An exposed β-strand is an awkward thing to bind: its backbone offers hydrogen bonds only to a precisely aligned partner, and the side chains around it can differ widely in chemistry. The site on this DUF1877 family protein from Actinomycetes mixes methionines, leucines and a tryptophan with acidic and basic residues. The binder is a 72-residue minibinder. All structures and binding effects here come from computation, not measurement.

Target: MTLRVHTVLFDQDREMTLLDDLAPGADFAGFESFRTTVWGSDAMRALGARYFPVLNGENMLTVLPEEVADFLHECATVEAHLAEIAPHTDPQHSHGWHVEEISGRLATIQAAAERALEVGGGVLIW

Starting binder: NVPFDEMPFRLRMTLLFGGLSFKFDIRVNLDGSEALVRIEAPPGTPPELLASVREIGELARRRTAAEVKAMQ

Modelled complex:
């Protein structure tokens, strides 16, 4: 199972419509292990991130329309510190490989959040 | 087992996928230990697309149950 990211619309009753009519793989937000090794890691918390650490565990992250600008700011902070977040201890993959993999997943998440600004919606990661 | 319509927590979602619209109705019991999902798919939905939609529905079921558990 992998993490998925969606741009969502909320109606007056707070029901979500997921706008994922994109190409296959355009919703890939990382491997399930990223919940503890990347998004919900101690390194992420040390940056002062407020949104990504919610993904530590089995929970979903819902970013409300009024929160999207703050979430994009957090995404930019994470992007600037990928070397600090990326694992160093994996014998199968270099630190640089992890940086590049996380960069790709973060770009997918940022794209969903930018679309959310355009449509007045939010972001769901689960 | 608690019947679907009597479960106290409800999450309803629409998924726009493959040019079609799918409705999810997710119900969770009080402590998050039981969760069910119902999927309304358009008639004639291709089976391979429906398999992908069912995978998303199962993800939604598990995450909604986890959210209810976290509230405890």
């Amino acid at each position: 199972m992998t993490l998925r990211v969606h741009t969502v619309l909320f109606d007056q009753d707070r029901e979500m419509t997921l706008l994922d009519d994109l190409a296959p793989g355009a919703d890939f937000a990382g491997f399930e292990s990223f919940r503890t090794t990347v998004w919900g890691s101690d390194a992420m918390r040390a940056l002062g991130a407020r949104y990504f650490p919610v993904l530590n565990g089995e929970n979903m992250l819902t970013v409300l329309p009024e929160e999207v600008a703050d979430f994009l700011h957090e995404c930019a902070t994470v992007e600037a510190h990928l070397a600090e977040i990326a694992p160093h201890t994996d014998p199968q993959h270099s630190h640089g490989w992890h940086v590049e993999e996380i960069s790709g997943r973060l770009a997918t998440i940022q794209a969903a959040a930018e679309r959310a600004l355009e449509v007045g919606g939010g972001v769901l990661i689960w | 087992n608690v019947p679907f319509d009597e479960m106290p927590f409800r999450l309803r979602m629409t998924l726009l996928f493959g040019g079609l619209s799918f409705k999810f109705d997710i119900r969770v019991n009080l402590d998050g230990s039981e969760a069910l999902v119902r999927i309304e798919a358009p008639p004639g939905t291709p089976p391979e697309l429906l398999a992908s939609v069912r995978e998303i529905g199962e993800l939604a079921r598990r995450r909604t149950a986890a959210e209810v558990k976290a509230m405890q």

At the start, the binder's first strand pairs with the target's backbone at Met16, Leu18 and Asp20, while its helix covers the target's Met1, Arg4, Met60 and Trp126. Each mutant is made from the current lead, the best design so far, and compared with it.

T14V+L15I changes two strand residues. The binder's Thr14 makes backbone hydrogen bonds to the target's Met16 and Leu18 and rests against Thr17, while its Leu15 lies on Leu18. With these swaps, the binder is expected to bind less tightly. No reliable bound structure emerges, so there are no new contacts to read, and neither swap can be singled out.

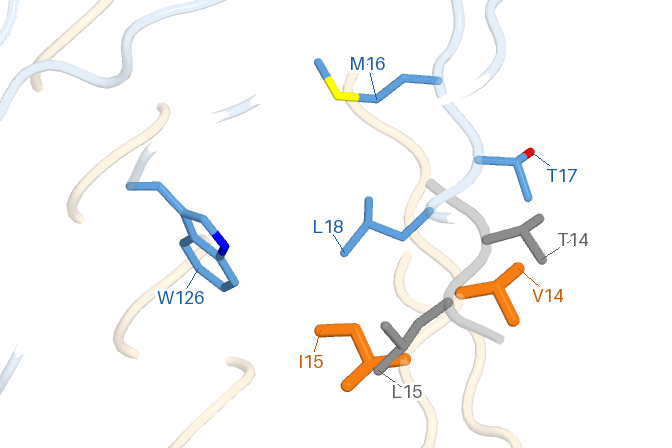
T14V+L15I, with old side chains in gray, new ones in orange, and the target's Met16, Thr17, Leu18 and Trp126 in blue. These views use one predicted model apiece and draw its polar contacts as dashes; the text goes by what most predictions agree on, which may be fewer bonds.

L11R replaces a strand leucine that only grazes the target's Met16 and Met60. Here is what the swap does in the prediction: it raises affinity. Arg11 merely brushes target Met60, and the binder's Glu67 loses its hydrogen bond and packing there, so the contacts do not explain the gain. Arginine may simply suit a mostly unburied position facing an acidic protein. This mutant becomes the current lead.

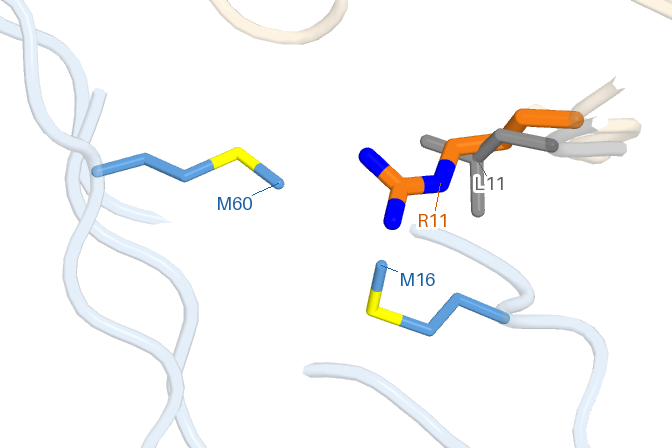
L11R beside the target's Met16 and Met60.

L59M alters a helix leucine that sits against the target's Arg4 and Trp126. Under this swap, computed affinity goes down. Met59 keeps both partners and reaches target Met1, but the binder's Met13 loses contact with target Met16. Leucine's compact, branched shape may seat the helix better than a flexible chain does.

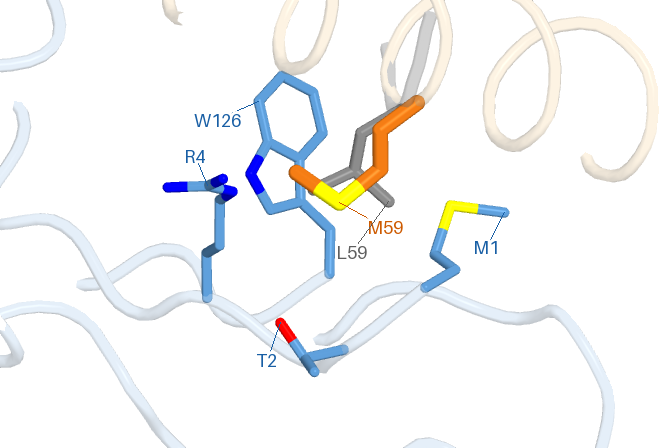
L59M with the target's Met1, Thr2, Arg4 and Trp126.

T14L+I56K changes the strand-pairing Thr14 and the helix residue Ile56, which lightly contacts the target's Arg4 and Trp126. Put simply, the pair is predicted to make the binder stick far less tightly. The complex cannot be modelled with confidence. Lysine brings a positive charge close to Arg4, a plausible penalty, though the leucine could contribute too.

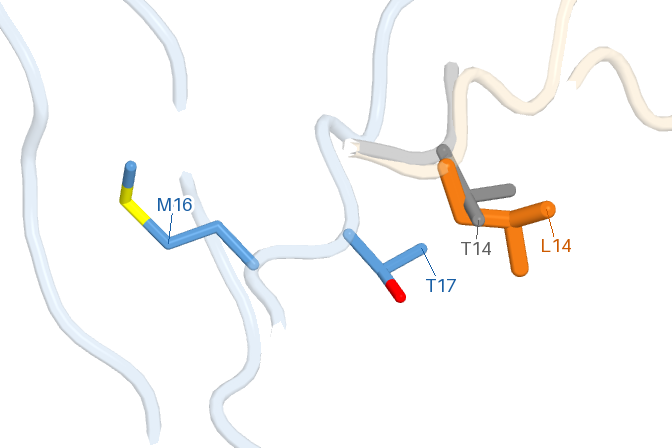
T14L near the target's Met16 and Thr17.

F9M+I56F swaps Phe9, which has no lasting contact with the target, along with Ile56 at the fringe of Arg4 and Trp126. Relative to the current lead, this is a poorer binder in the model. Met9 stays out of contact, while Phe56 meets the target's Arg4, His6 and Asp20. The binder's Glu55 loses a salt bridge to Arg4, and its Met13 leaves target Met16. The ring may gain its contacts by displacing others.

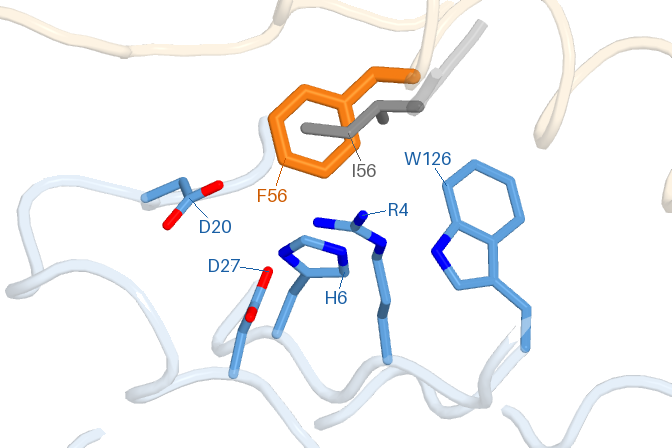
I56F among the target's Arg4, His6, Asp20, Asp27 and Trp126.

L15V+F17K changes Leu15, which lies on the target's Leu18, and Phe17, which skims its Asp20. The pair improves predicted binding. Val15 keeps the Leu18 contact, Lys17 lies against Asp20 and forms a salt bridge with it, and the binder's Ile56 settles onto Asp20 and Trp126. Valine favors strands, and lysine complements a carboxylate better than phenylalanine does, so either could help. Both swaps join the current lead.

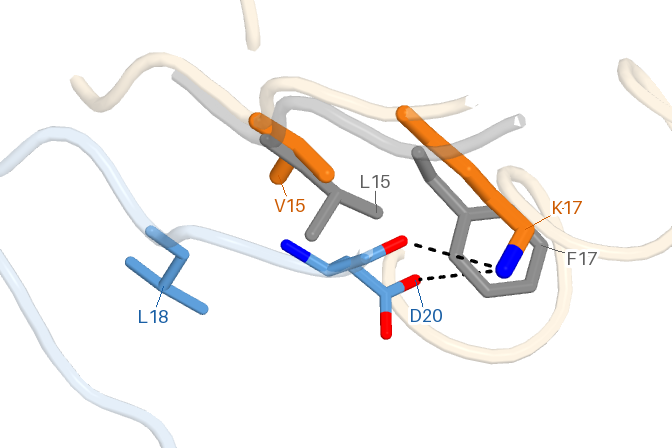
L15V+F17K opposite the target's Leu18 and Asp20.

R12Q+M13E replaces Arg12, salt-bridged to the target's Glu15, and Met13, nestled against its Met16, Leu18 and Trp126. With these swaps, the binder is expected to bind much less tightly, and no trustworthy pose is found. Glutamine cannot form the ion pair, and glutamate puts a charge into a greasy patch. Either might be enough to unseat the strand.

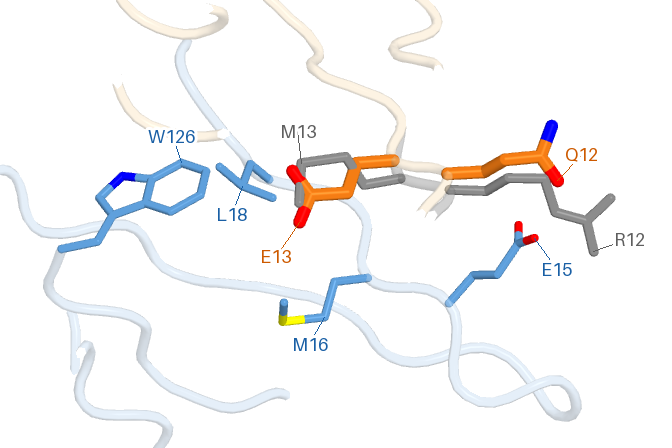
R12Q+M13E with the target's Glu15, Met16, Leu18 and Trp126.

A60M lengthens a helix alanine that touches the target's Trp126. On its own, the swap lowers computed affinity. The new methionine still contacts Trp126, and the binder's Arg63 gains a salt bridge to target Glu58, but its Met13 comes off the tryptophan. In this setting the longer chain may compete with Met13 for the ring without adding enough in return.

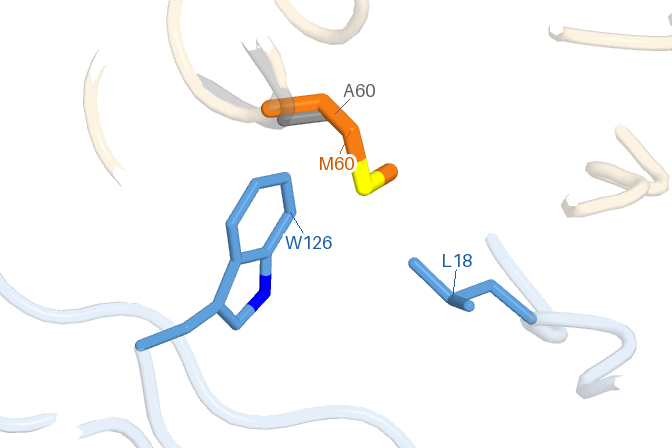
A60M next to the target's Leu18 and Trp126.

T14F+K17H changes Thr14, beside the target's Thr17, and Lys17, the partner of its Asp20. Under these swaps, modelled affinity drops. Phe14 preserves the backbone pairing and the Thr17 contact. His17 offers Asp20 a hydrogen bond in place of the salt bridge, and the binder's Ile56 slips off Trp126. Losing the charge pair is a likely cost, although the swaps are not tested separately.

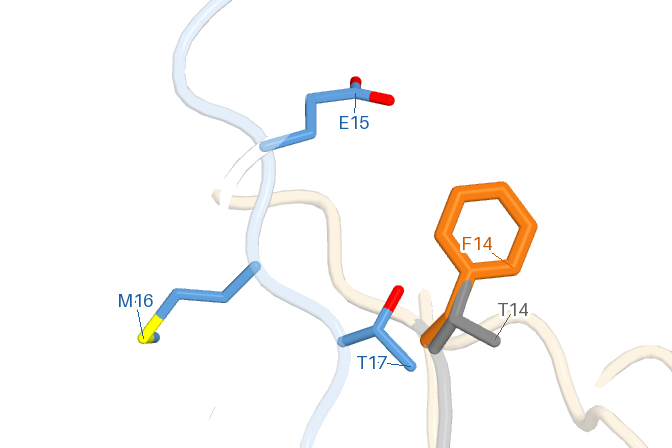
T14F alongside the target's Glu15, Met16 and Thr17.

R11Y+V15H replaces Arg11, in slight contact with target Met60, and Val15, on target Leu18. Put simply, the binder is predicted to stick about as well as before. Tyr11 finds no stable partner, and His15 stays on Leu18. The binder's Lys17 moves its salt bridge from Asp20 to Asp21 and its Ile56 leaves Asp20, while the backbones of its Gly18 and Gly19 hydrogen-bond to that aspartate. Gains and losses apparently cancel, and the current lead stays.

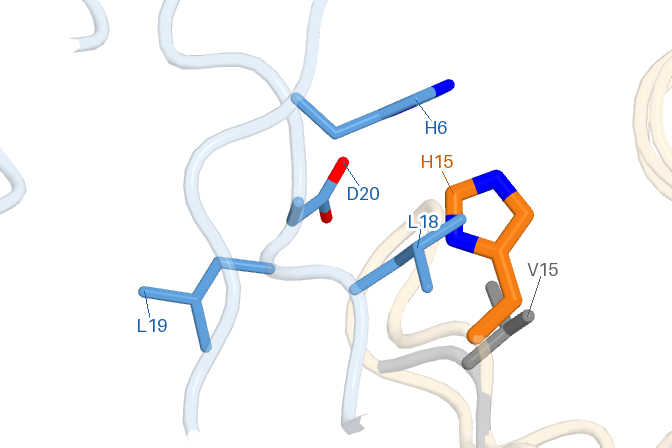
V15H with the target's His6, Leu18, Leu19 and Asp20.

M13V+R62L changes Met13, which spans the target's Met16, Leu18 and Trp126, and the helix residue Arg62, which leans on its Met1. Relative to the current lead, the result is predicted to be a weaker binder. Leu62 retains Met1, but Val13 reaches only Leu18. Valine is probably too short to fill this hydrophobic patch, though an effect from position 62 cannot be excluded.

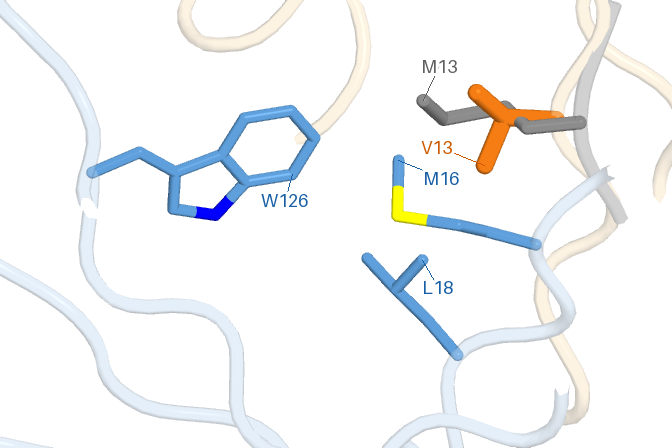
M13V facing the target's Met16, Leu18 and Trp126.

T14L+L16F changes both strand-pairing residues: Thr14, and Leu16, which bonds to the backbone of the target's Leu18 and Asp20 and lies over Thr17 and Leu19. The pair weakens computed binding. The backbone bonds survive, and the binder's Arg63 gains contacts with target Met1 and Thr2. However, Phe16 loses Thr17, the binder's Arg12 parts from Glu15, and its Ile56 leaves Trp126. Bulkier side chains may shift how the strand lies.

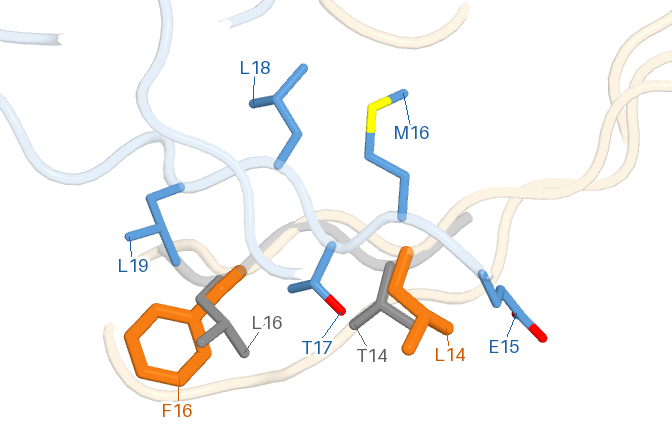
T14L+L16F along the target's Glu15, Met16, Thr17, Leu18 and Leu19.

I56Q+A60E replaces two helix residues that touch the target's Trp126, with Ile56 also contacting Asp20. With these swaps, the binder is expected to bind far more weakly. No dependable complex results. The likely trouble is that polar and charged groups pay to shed their water against the tryptophan and receive little in exchange.

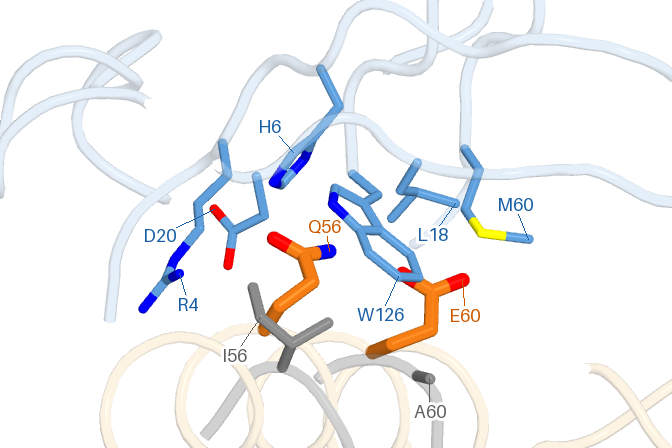
I56Q+A60E laid onto the earlier design's pose, with the target's Arg4, His6, Leu18, Asp20, Met60 and Trp126.

V15R+R62W changes Val15, on the target's Leu18, and Arg62, on its Met1. In the prediction, these swaps lower affinity sharply and leave the binding mode unresolved. A long, charged arginine may fit poorly over Leu18, where histidine is accommodated, or tryptophan may crowd Met1. This mutant cannot distinguish the two.

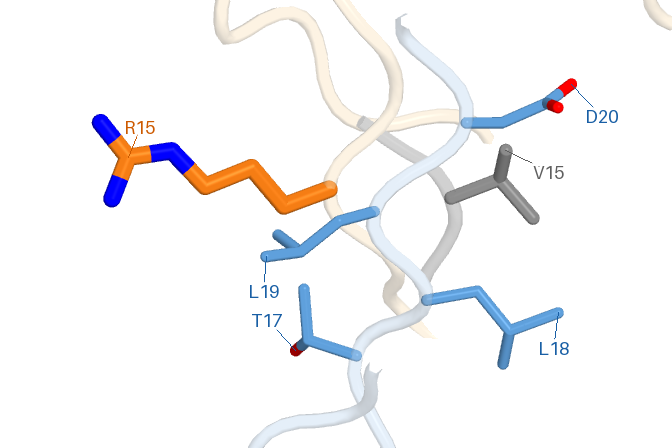
V15R laid onto the earlier design's pose, by the target's Thr17, Leu18, Leu19 and Asp20.

L16R+A60M changes Leu16, paired with the target strand over Thr17 and Leu19, and Ala60, against Trp126. Under these swaps, computed affinity goes up. Arg16 keeps all of leucine's contacts, and the binder's Met60 touches both Trp126 and the target's own Met60. The binder's Arg11 now rests on target Met60, and its Arg63 adds Met1 and a hydrogen bond to the Thr2 backbone. Meanwhile, its Met13 leaves Trp126 and its Leu59 leaves Arg4.

Since A60M alone is unfavorable in the same background, the gain seems to require Arg16, by itself or through the combination. Arginine's stem can pack much as leucine does, while its charge may suit the acidic surroundings. Both swaps are carried into the current lead.

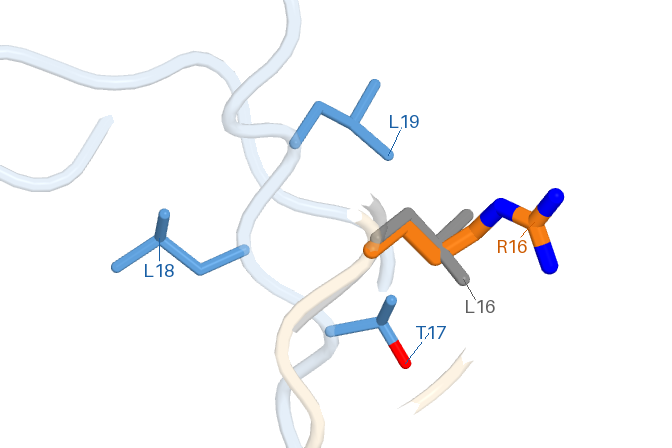
L16R over the target's Thr17, Leu18 and Leu19.

V15L+A66K restores leucine where Val15 meets the target's Leu18 and replaces Ala66, a helix residue against its Glu58. Put simply, the model has this binder sticking less tightly. Leu15 adds a contact with Asp20, and Lys66 touches Met1 as well as Glu58 but forms no salt bridge. These added contacts do not account for the decline.

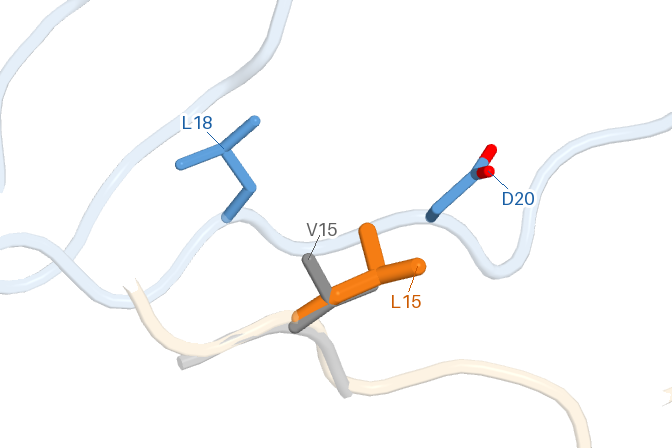
V15L near the target's Leu18 and Asp20.

I56A+A66T changes Ile56, on the target's Trp126, and Ala66, on its Glu58. Relative to the current lead, this is predicted to be a much poorer binder. Ala56 hardly reaches the tryptophan. Thr66 keeps Glu58, but the binder's Ala70 loses it. Trimming isoleucine probably leaves a gap, and threonine's low helix propensity may add to the cost.

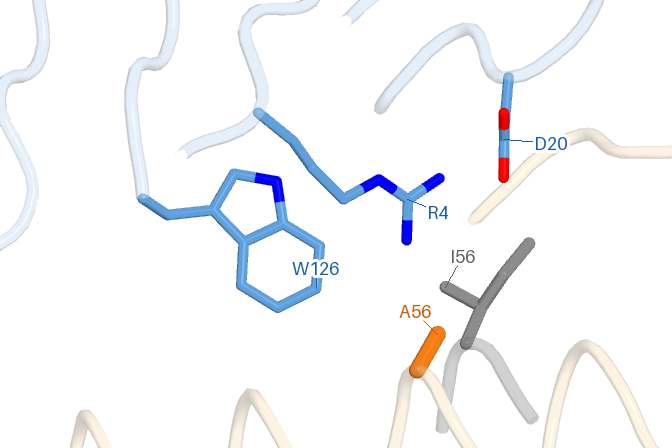
I56A with the target's Arg4, Asp20 and Trp126.

L59F+R63L changes Leu59, on the target's Met1 and Trp126, and Arg63. That arginine lies against the target's Met1, Met60 and Trp126, hydrogen-bonds to the Thr2 backbone and pairs with Glu32, despite the like charge of nearby Arg35. The swaps greatly weaken modelled binding. Phe59 keeps leucine's partners. Leu63 touches the target's Glu58, Asn59, Met60 and Trp126 but cannot make arginine's polar bonds, which is probably a major cost. The binder's Arg62 and Ala70 also lose their hold on Met1 and Glu58, respectively.

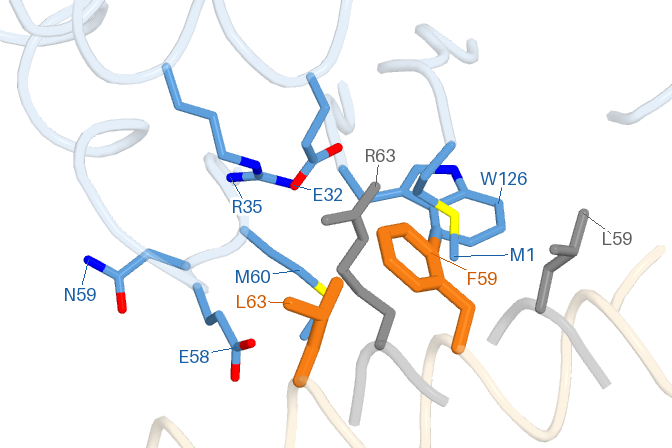
L59F+R63L amid the target's Met1, Glu32, Arg35, Glu58, Asn59, Met60 and Trp126.

V15A+R16Y changes Val15, on the target's Leu18, and Arg16, which covers Thr17 and Leu19 and pairs with the target backbone. With these swaps, the binder is expected to bind far less tightly. Ala15 scarcely meets Leu18, and Tyr16 loses the backbone bond to Asp20. The binder's Lys17 gives up its salt bridge, and its Met60 leaves target Met60. Its Met13 shifts from Leu18 to Met16 and Trp126, and its Leu59 regains Arg4. This end of the strand appears to loosen, through either swap or both.

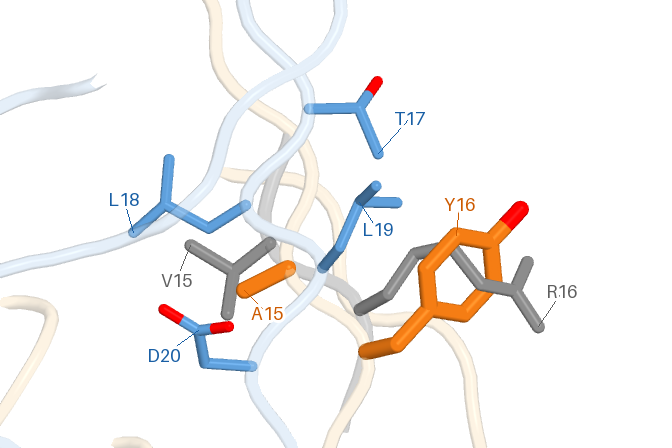
V15A+R16Y across from the target's Thr17, Leu18, Leu19 and Asp20.

The best design overall is L11R+L15V+L16R+F17K+A60M. It is predicted to bind far better than the starting binder, with a confidently modelled interface.

Final binder: NVPFDEMPFRRRMTVRKGGLSFKFDIRVNLDGSEALVRIEAPPGTPPELLASVREIGELMRRRTAAEVKAMQ

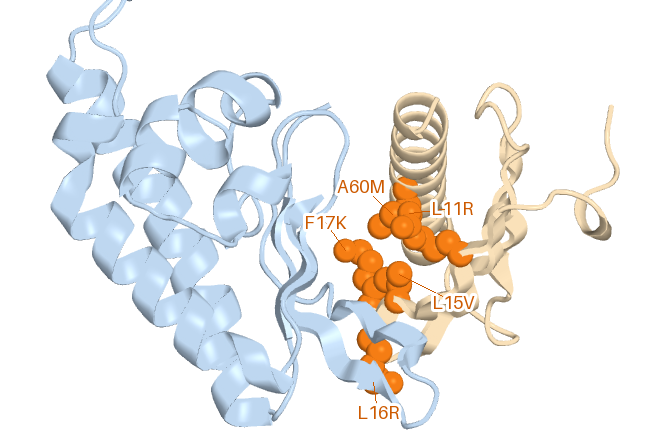
The whole final complex, with the target in pale blue, the binder in pale orange and the side chains that differ from the start as orange spheres.

The predictions favor a binder strand that pairs through positions 14 and 16 with the target's Met16, Leu18 and Asp20. Positive side chains suit it: Arg12 for Glu15, Lys17 for Asp20, and arginines at 11 and 16, which help without forming salt bridges. Methionine at 13 and valine at 15 cover Leu18. Threonine is the safest choice at 14, although its replacements are all tested alongside other swaps.

On the helix, the predictions favor Ile56 and Leu59 against Trp126, Arg63 linking Glu32 with the Thr2 backbone, and alanine at 66 beside Glu58. Methionine at 60 is supported only together with Arg16. Mostly on the evidence of paired swaps, the things to avoid are polar or charged residues at 13, 56 and 60, shortened side chains at 13, 15 and 56, aromatic rings at 16, 56 and 59, and removal of the charges that meet the target's acidic residues.